# Mutating a minibinder against a MoaD/ThiS family protein

The target was a MoaD/ThiS family protein from Chloroflexota.

Target sequence: MEIKVYATLRPIVGAPSVHLNGASEMTVAQMLAALYEKFPDLKPELHKGREDLHPAIHILINGRDMRYIDGQQTRLSPGDEVRIFPPVGGGRR

Starting binder: PSLEEKLKRVEYIVNKPQQIALAIVFKIFGGLLEMGYDPEKVDKEMLKAIDIVDKIFQKILKKAKELVRNQ

In silico complex, binder last:
Amino acid sequence: MEIKVYATLRPIVGAPSVHLNGASEMTVAQMLAALYEKFPDLKPELHKGREDLHPAIHILINGRDMRYIDGQQTRLSPGDEVRIFPPVGGGRR
Amino acid sequence: PSLEEKLKRVEYIVNKPQQIALAIVFKIFGGLLEMGYDPEKVDKEMLKAIDIVDKIFQKILKKAKELVRNQ
């Protein structure tokens, strides 16, 4: 499964993408847990001090925002393309 | 500062504005969804826009790194 990361996530990962060698299917929540274990600095960037994901992040599965599927419970297949975008930093938004 | 430190600064300088540019893309295409345009078509066009923004910023980042390395 290929996971593309954008913007400020790229320096944390050290590359434009990450390949996860997972067993079969996993949820978005399980994918995030695996990414945080491999790249611990991703979590503070995606959470921005919150216990859950910052509401302004985007995770696209084959171009579809996970919020329109099943949120973090969305199931991923090995051939899926995942894209993760950090929140816009700063201020009142 | 070392060359490696300068290159890390350049990555931040370029990647932070990309974050804003991508947020603008999401806002534009989110607006089209609110107007009732076909979600499948909107998603496909949004992906094209994301790829264009990414390609532009990768070219800018490459040029910025060349500038630092040629000092």

Every structure and binding outcome here is a computed prediction, not a measurement.

## Isoleucine 50 to leucine

The binder's Ile50, in helix 2, rested against the target's Tyr6 and Phe85. Its mutation to leucine was predicted to be affinity-neutral and was not kept. Leu50 retained only Phe85, and several contacts shifted elsewhere. Similar size and hydrophobicity probably made the swap tolerable.

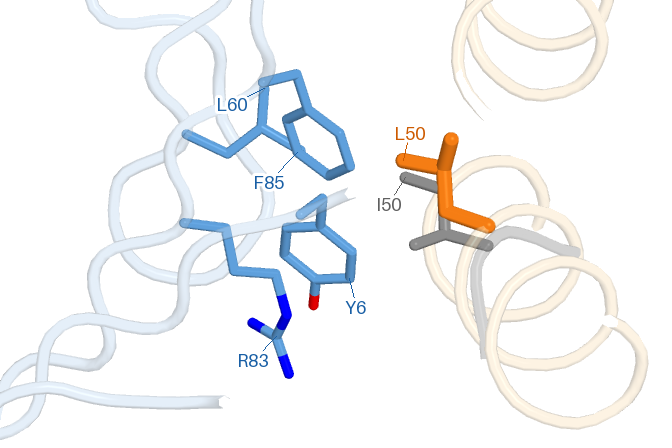
Isoleucine 50 (gray) to leucine (orange), with target Tyr6, Leu60, Arg83 and Phe85 (blue). Only one of the repeated predictions is pictured each time, with dashes for its possible hydrogen bonds; only those that persist from model to model count as bonds in the text.

## Leucine 22 to valine

From helix 1, the binder's Leu22 met the same two target rings. With valine, predicted binding decreased. Val22 touched Phe85 but lost Tyr6, suggesting it was too short to span the pair.

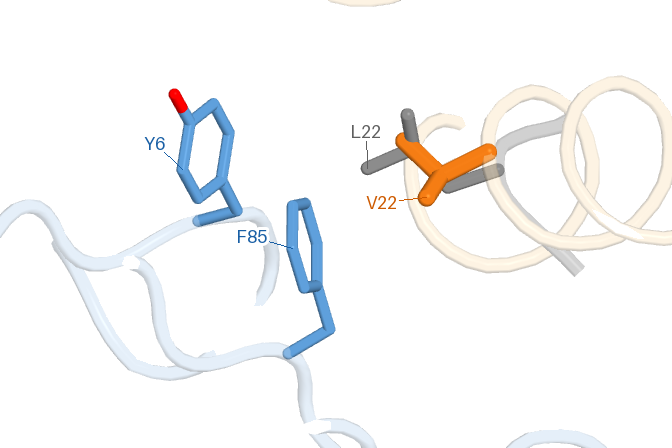
Leucine 22 to valine, with target Tyr6 and Phe85.

## Methionine 46 to arginine

Met46, in binder helix 2, lay against the target's Leu60. Changing it to arginine enhanced modelled binding, and this variant became the parent sequence. Arg46 traded that contact for a hydrogen bond to the backbone of target Gly63. A long hydrogen-bond donor apparently suited this loop.

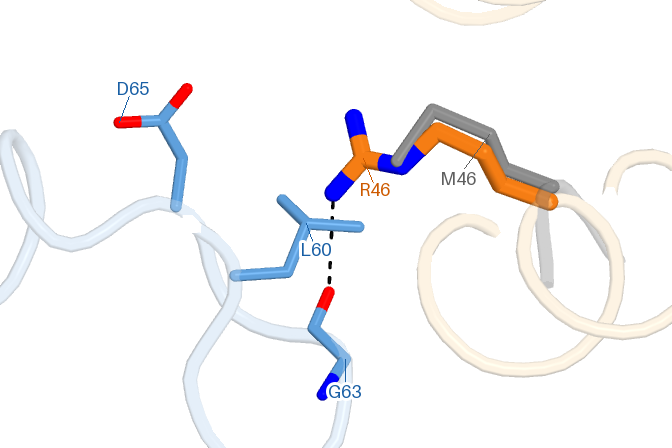
Methionine 46 to arginine, with target Leu60, Gly63 and Asp65.

## Glutamine 19 to asparagine, tyrosine 37 to phenylalanine, aspartate 43 to serine

The binder's Gln19 touched target Ala7 and Pro86 through Val88, hydrogen-bonding to the Pro87 backbone. Its Asp43 met target Gly63 and formed a salt bridge with Arg64, while its loop residue Tyr37 had no stable contact.

The variant was predicted to be strongly affinity-reducing. The binder docked differently, and none of the new residues held a contact. Losing the salt bridge may have mattered, but no mutation was tested alone.

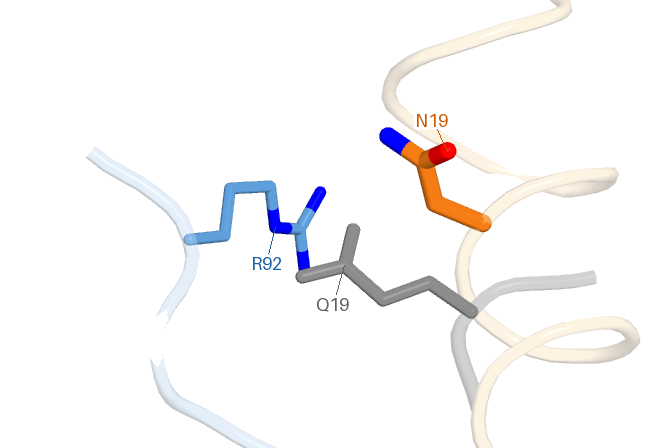
Glutamine 19 to asparagine, with target Arg92 and the parent overlaid on the variant's pose.

## Alanine 23 to isoleucine

Ala23, in binder helix 1, sat against the target's Val88. The computed change with isoleucine was a decrease in binding. Ile23 still met Val88, so the contacts offer no clear explanation, though the larger side chain may have crowded the site.

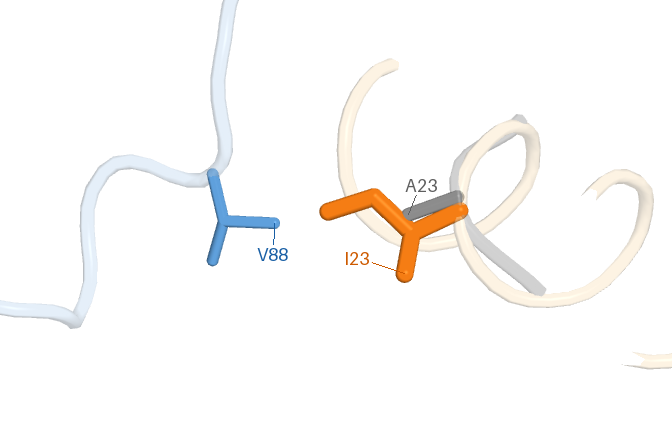
Alanine 23 to isoleucine, with target Val88.

## Glutamine 19 to alanine

Alanine replaced the binder's Gln19, which had reached from helix 1 to target Ala7 and the Pro86 to Val88 loop. What followed was better predicted binding, and the mutation was carried forward.

Ala19 only grazed target Ala7, Pro86 and Val88, while binder Gln18 settled against Ala7. The lost hydrogen bond to Pro87 was evidently dispensable, and a small, helix-favoring residue may have fitted more easily.

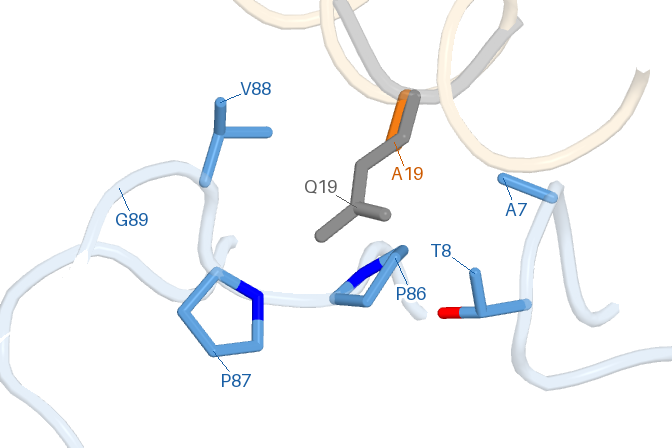
Glutamine 19 to alanine, with target Ala7, Thr8 and Pro86 through Gly89.

## Isoleucine 50 to arginine, aspartate 51 to leucine, aspartate 54 to histidine

Along binder helix 2, Ile50 covered target Tyr6 and Phe85, Asp51 paired with target Arg83, and Asp54 met target Tyr6 and Arg10. The prediction for this variant was sharply affinity-reducing. The binder could not be placed reliably, leaving its contacts unknown. Removing two salt bridges while putting a charge on an aromatic patch plausibly cost too much.

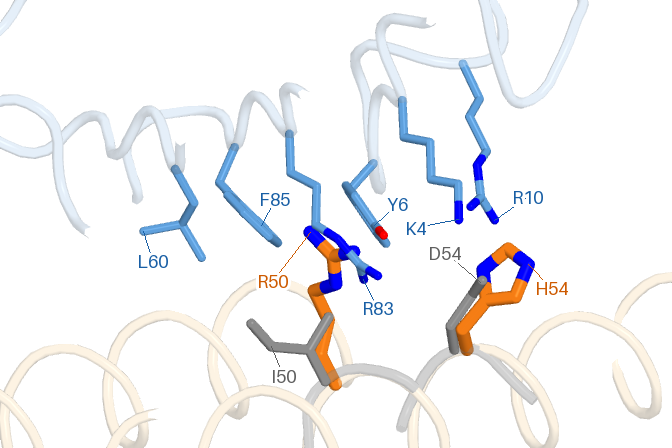
Isoleucine 50 to arginine and aspartate 54 to histidine, overlaid on the parent's pose, with target Tyr6, Arg10, Arg83 and Phe85.

## Glutamine 18 to glutamate, isoleucine 24 to threonine, leucine 67 to methionine

The binder's Gln18 leaned on target Ala7, whereas its Ile24 (helix 1) and Leu67 (helix 2) had no lasting target contact. Predicted binding increased, and all three mutations joined the parent sequence. Glu18 kept Ala7, the other two stayed unengaged, and binder Asp51 lost its salt bridge to target Arg83. These contacts do not explain the gain.

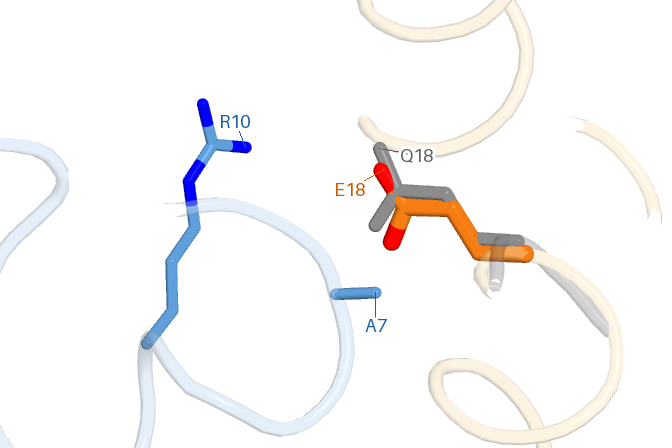
Glutamine 18 to glutamate, with target Ala7 and Arg10.

## Lysine 16 to glycine, phenylalanine 26 to glycine

In binder helix 1, Lys16 brushed target Thr8 and Gly90, and Phe26 nestled against target His58, Leu60 and Phe85. The two glycines severely impaired modelled binding. Neither engaged the target, and binder Arg46 lost its hydrogen bond. The missing ring is a likely cause, although glycines can also destabilize a helix.

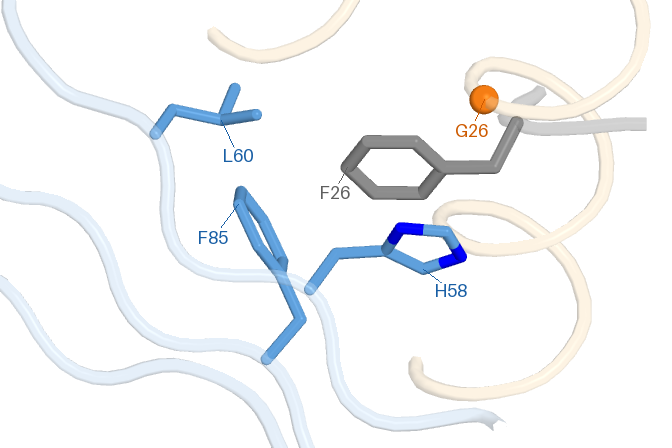
Phenylalanine 26 to glycine, with target His58, Leu60 and Phe85.

## Lysine 6 to arginine, proline 17 to glycine

Neither Lys6 nor Pro17, both in binder helix 1, consistently touched the target. The variant was predicted to be affinity-enhancing and became the parent sequence. The new residues made no stable contact either. Removing proline might have eased helical strain, but the two effects were not separated.

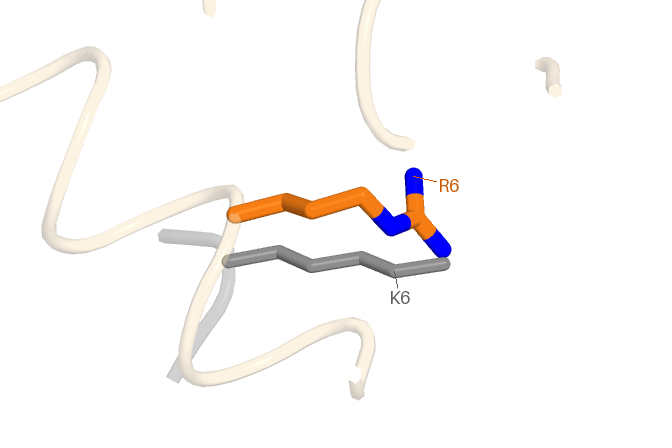
Lysine 6 to arginine, with no target residue near enough to show.

## Glutamate 11 to arginine, isoleucine 20 to leucine, phenylalanine 26 to arginine

On binder helix 1, Glu11 met target Pro11, Ile20 skimmed target Val88, and Phe26 covered target His58, Leu60 and Phe85. Computed binding decreased. Leu20 engaged Val88 more fully, but Arg11 hardly reached Pro11 and Arg26 lost Leu60. A charged group may be a poor substitute for the ring on this largely hydrophobic patch.

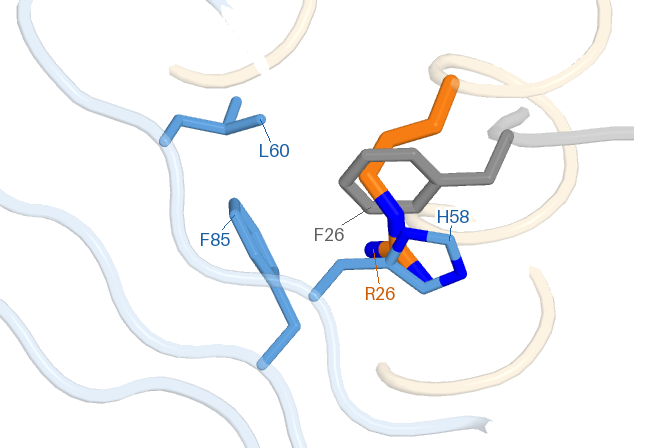
Phenylalanine 26 to arginine, with target His58, Leu60 and Phe85.

## Glutamate 40 to aspartate

Glu40, in binder helix 2, made only glancing contact with target Arg64. Shortening it to aspartate greatly impaired predicted binding. The binder changed pose, with Asp40 still just brushing Arg64. So marginal a contact does not account for the loss.

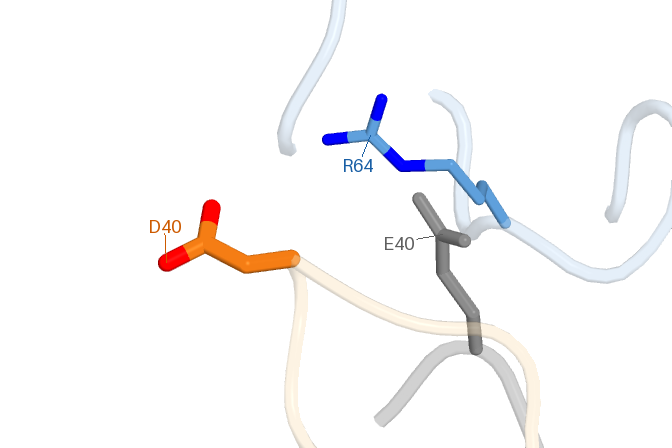
Glutamate 40 to aspartate, with target Arg64 and the parent overlaid on the variant's pose.

## Phenylalanine 26 to leucine, proline 39 to glutamate, arginine 69 to lysine

The binder's Phe26 occupied the patch around target Leu60. In helix 2, its Pro39 grazed target Arg64 and its Arg69 had no regular partner. This combination was modelled as strongly affinity-reducing. In an altered pose, Leu26 lightly touched target Ala7, Val88 and Gly89, Glu39 skimmed target Tyr68, and Lys69 stayed free. The ring may have helped hold the original orientation.

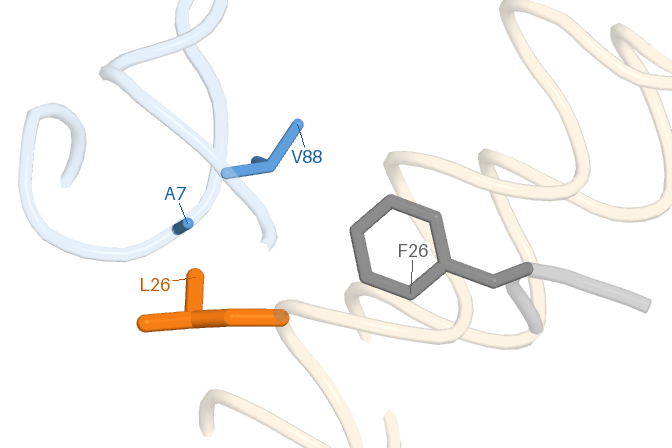
Phenylalanine 26 to leucine, with target Ala7 and Val88 and the parent overlaid on the variant's pose.

## Glutamate 18 to glutamine

Glu18, in binder helix 1, rested on target Ala7. Restoring glutamine left predicted binding about the same, so the parent sequence stood. Gln18 added a hydrogen bond to the Ala7 backbone, and binder Asp51 paired with target Arg83 again. Such polar contacts may barely repay the cost of shedding water.

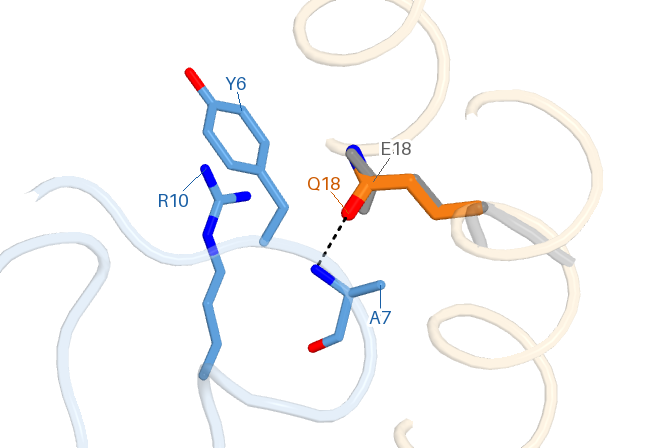
Glutamate 18 to glutamine, with target Tyr6, Ala7 and Arg10.

## Glutamate 18 to glutamine, leucine 33 to phenylalanine

The same reversion beside target Ala7 was combined with phenylalanine in place of binder Leu33, a helix 1 residue that just reached target Tyr68. No net effect on computed binding followed, and neither mutation was kept. The same two polar contacts returned, while Phe33 still only grazed Tyr68, suggesting a peripheral position.

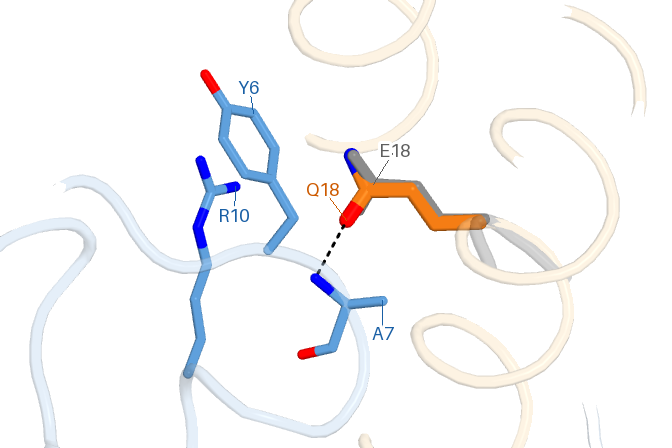
Glutamate 18 to glutamine, near target Tyr6, Ala7 and Arg10.

## Arginine 46 to asparagine

The binder's Arg46 hydrogen-bonded to the backbone of target Gly63. Asparagine here was predicted to be severely affinity-reducing. The pose changed, and Asn46 found no stable partner. Since methionine and arginine both reached the target, length probably mattered.

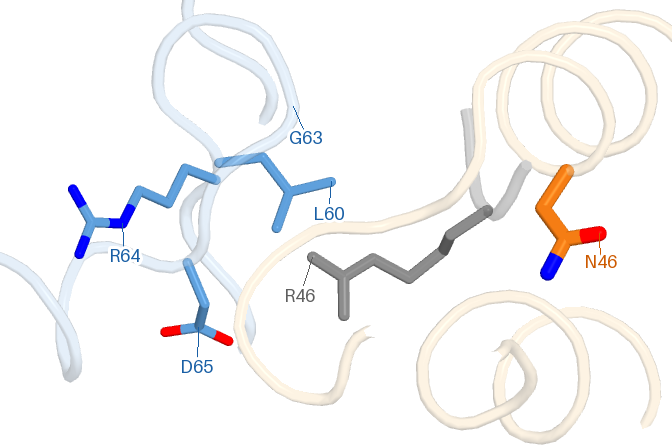
Arginine 46 to asparagine, with target Leu60 and Gly63 through Asp65 and the parent overlaid on the variant's pose.

## Glutamate 18 to methionine, glutamate 40 to aspartate

The binder's Glu18 lay on target Ala7, and its Glu40 brushed target Arg64. Predicted binding showed essentially no change, and the parent sequence was retained. Met18 kept Ala7, while Asp40 formed a salt bridge with Arg64. Aspartate 40 alone had fared far worse, so its effect apparently depended on the rest of the sequence.

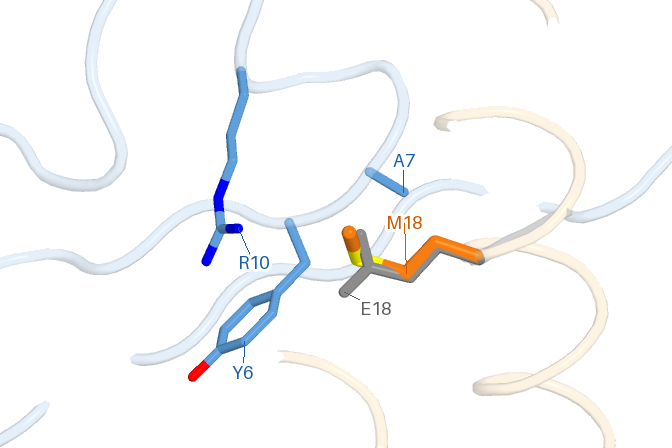
Glutamate 18 to methionine, with target Tyr6, Ala7 and Arg10.

## The resulting binder

The best design carried Arg6, Gly17, Glu18, Ala19, Thr24, Arg46 and Met67, and was predicted to bind far better than the starting binder.

Final sequence: PSLEERLKRVEYIVNKGEAIALATVFKIFGGLLEMGYDPEKVDKERLKAIDIVDKIFQKILKKAKEMVRNQ

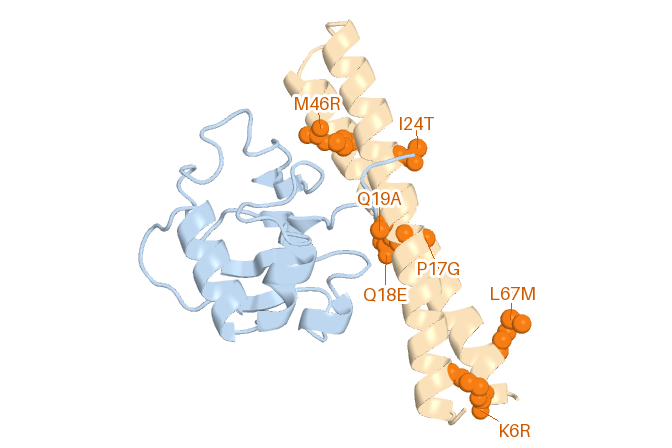
The final complex, with the target pale blue, the binder pale orange and mutated side chains as orange spheres.

## What this target wants

The predictions favor a hydrophobic center: binder Leu22 and Ile50 on the target's Tyr6 and Phe85, and binder Phe26 on the target's His58, Leu60 and Phe85. Leucine also served at 50. Around that center, they favor a long hydrogen-bond donor at binder position 46 to reach target Gly63, and small residues at 19 and 23 beside target Val88. The best design also kept Asp43 and Asp54, opposite target Arg64 and Arg10, though neither was tested alone.

The models argue against shortening binder residues 22 or 46, enlarging 23, or introducing Asp40 by itself. Every variant that replaced Phe26 also fared worse, always alongside other mutations. Extra polar contacts at binder positions 18 and 51 brought no predicted gain.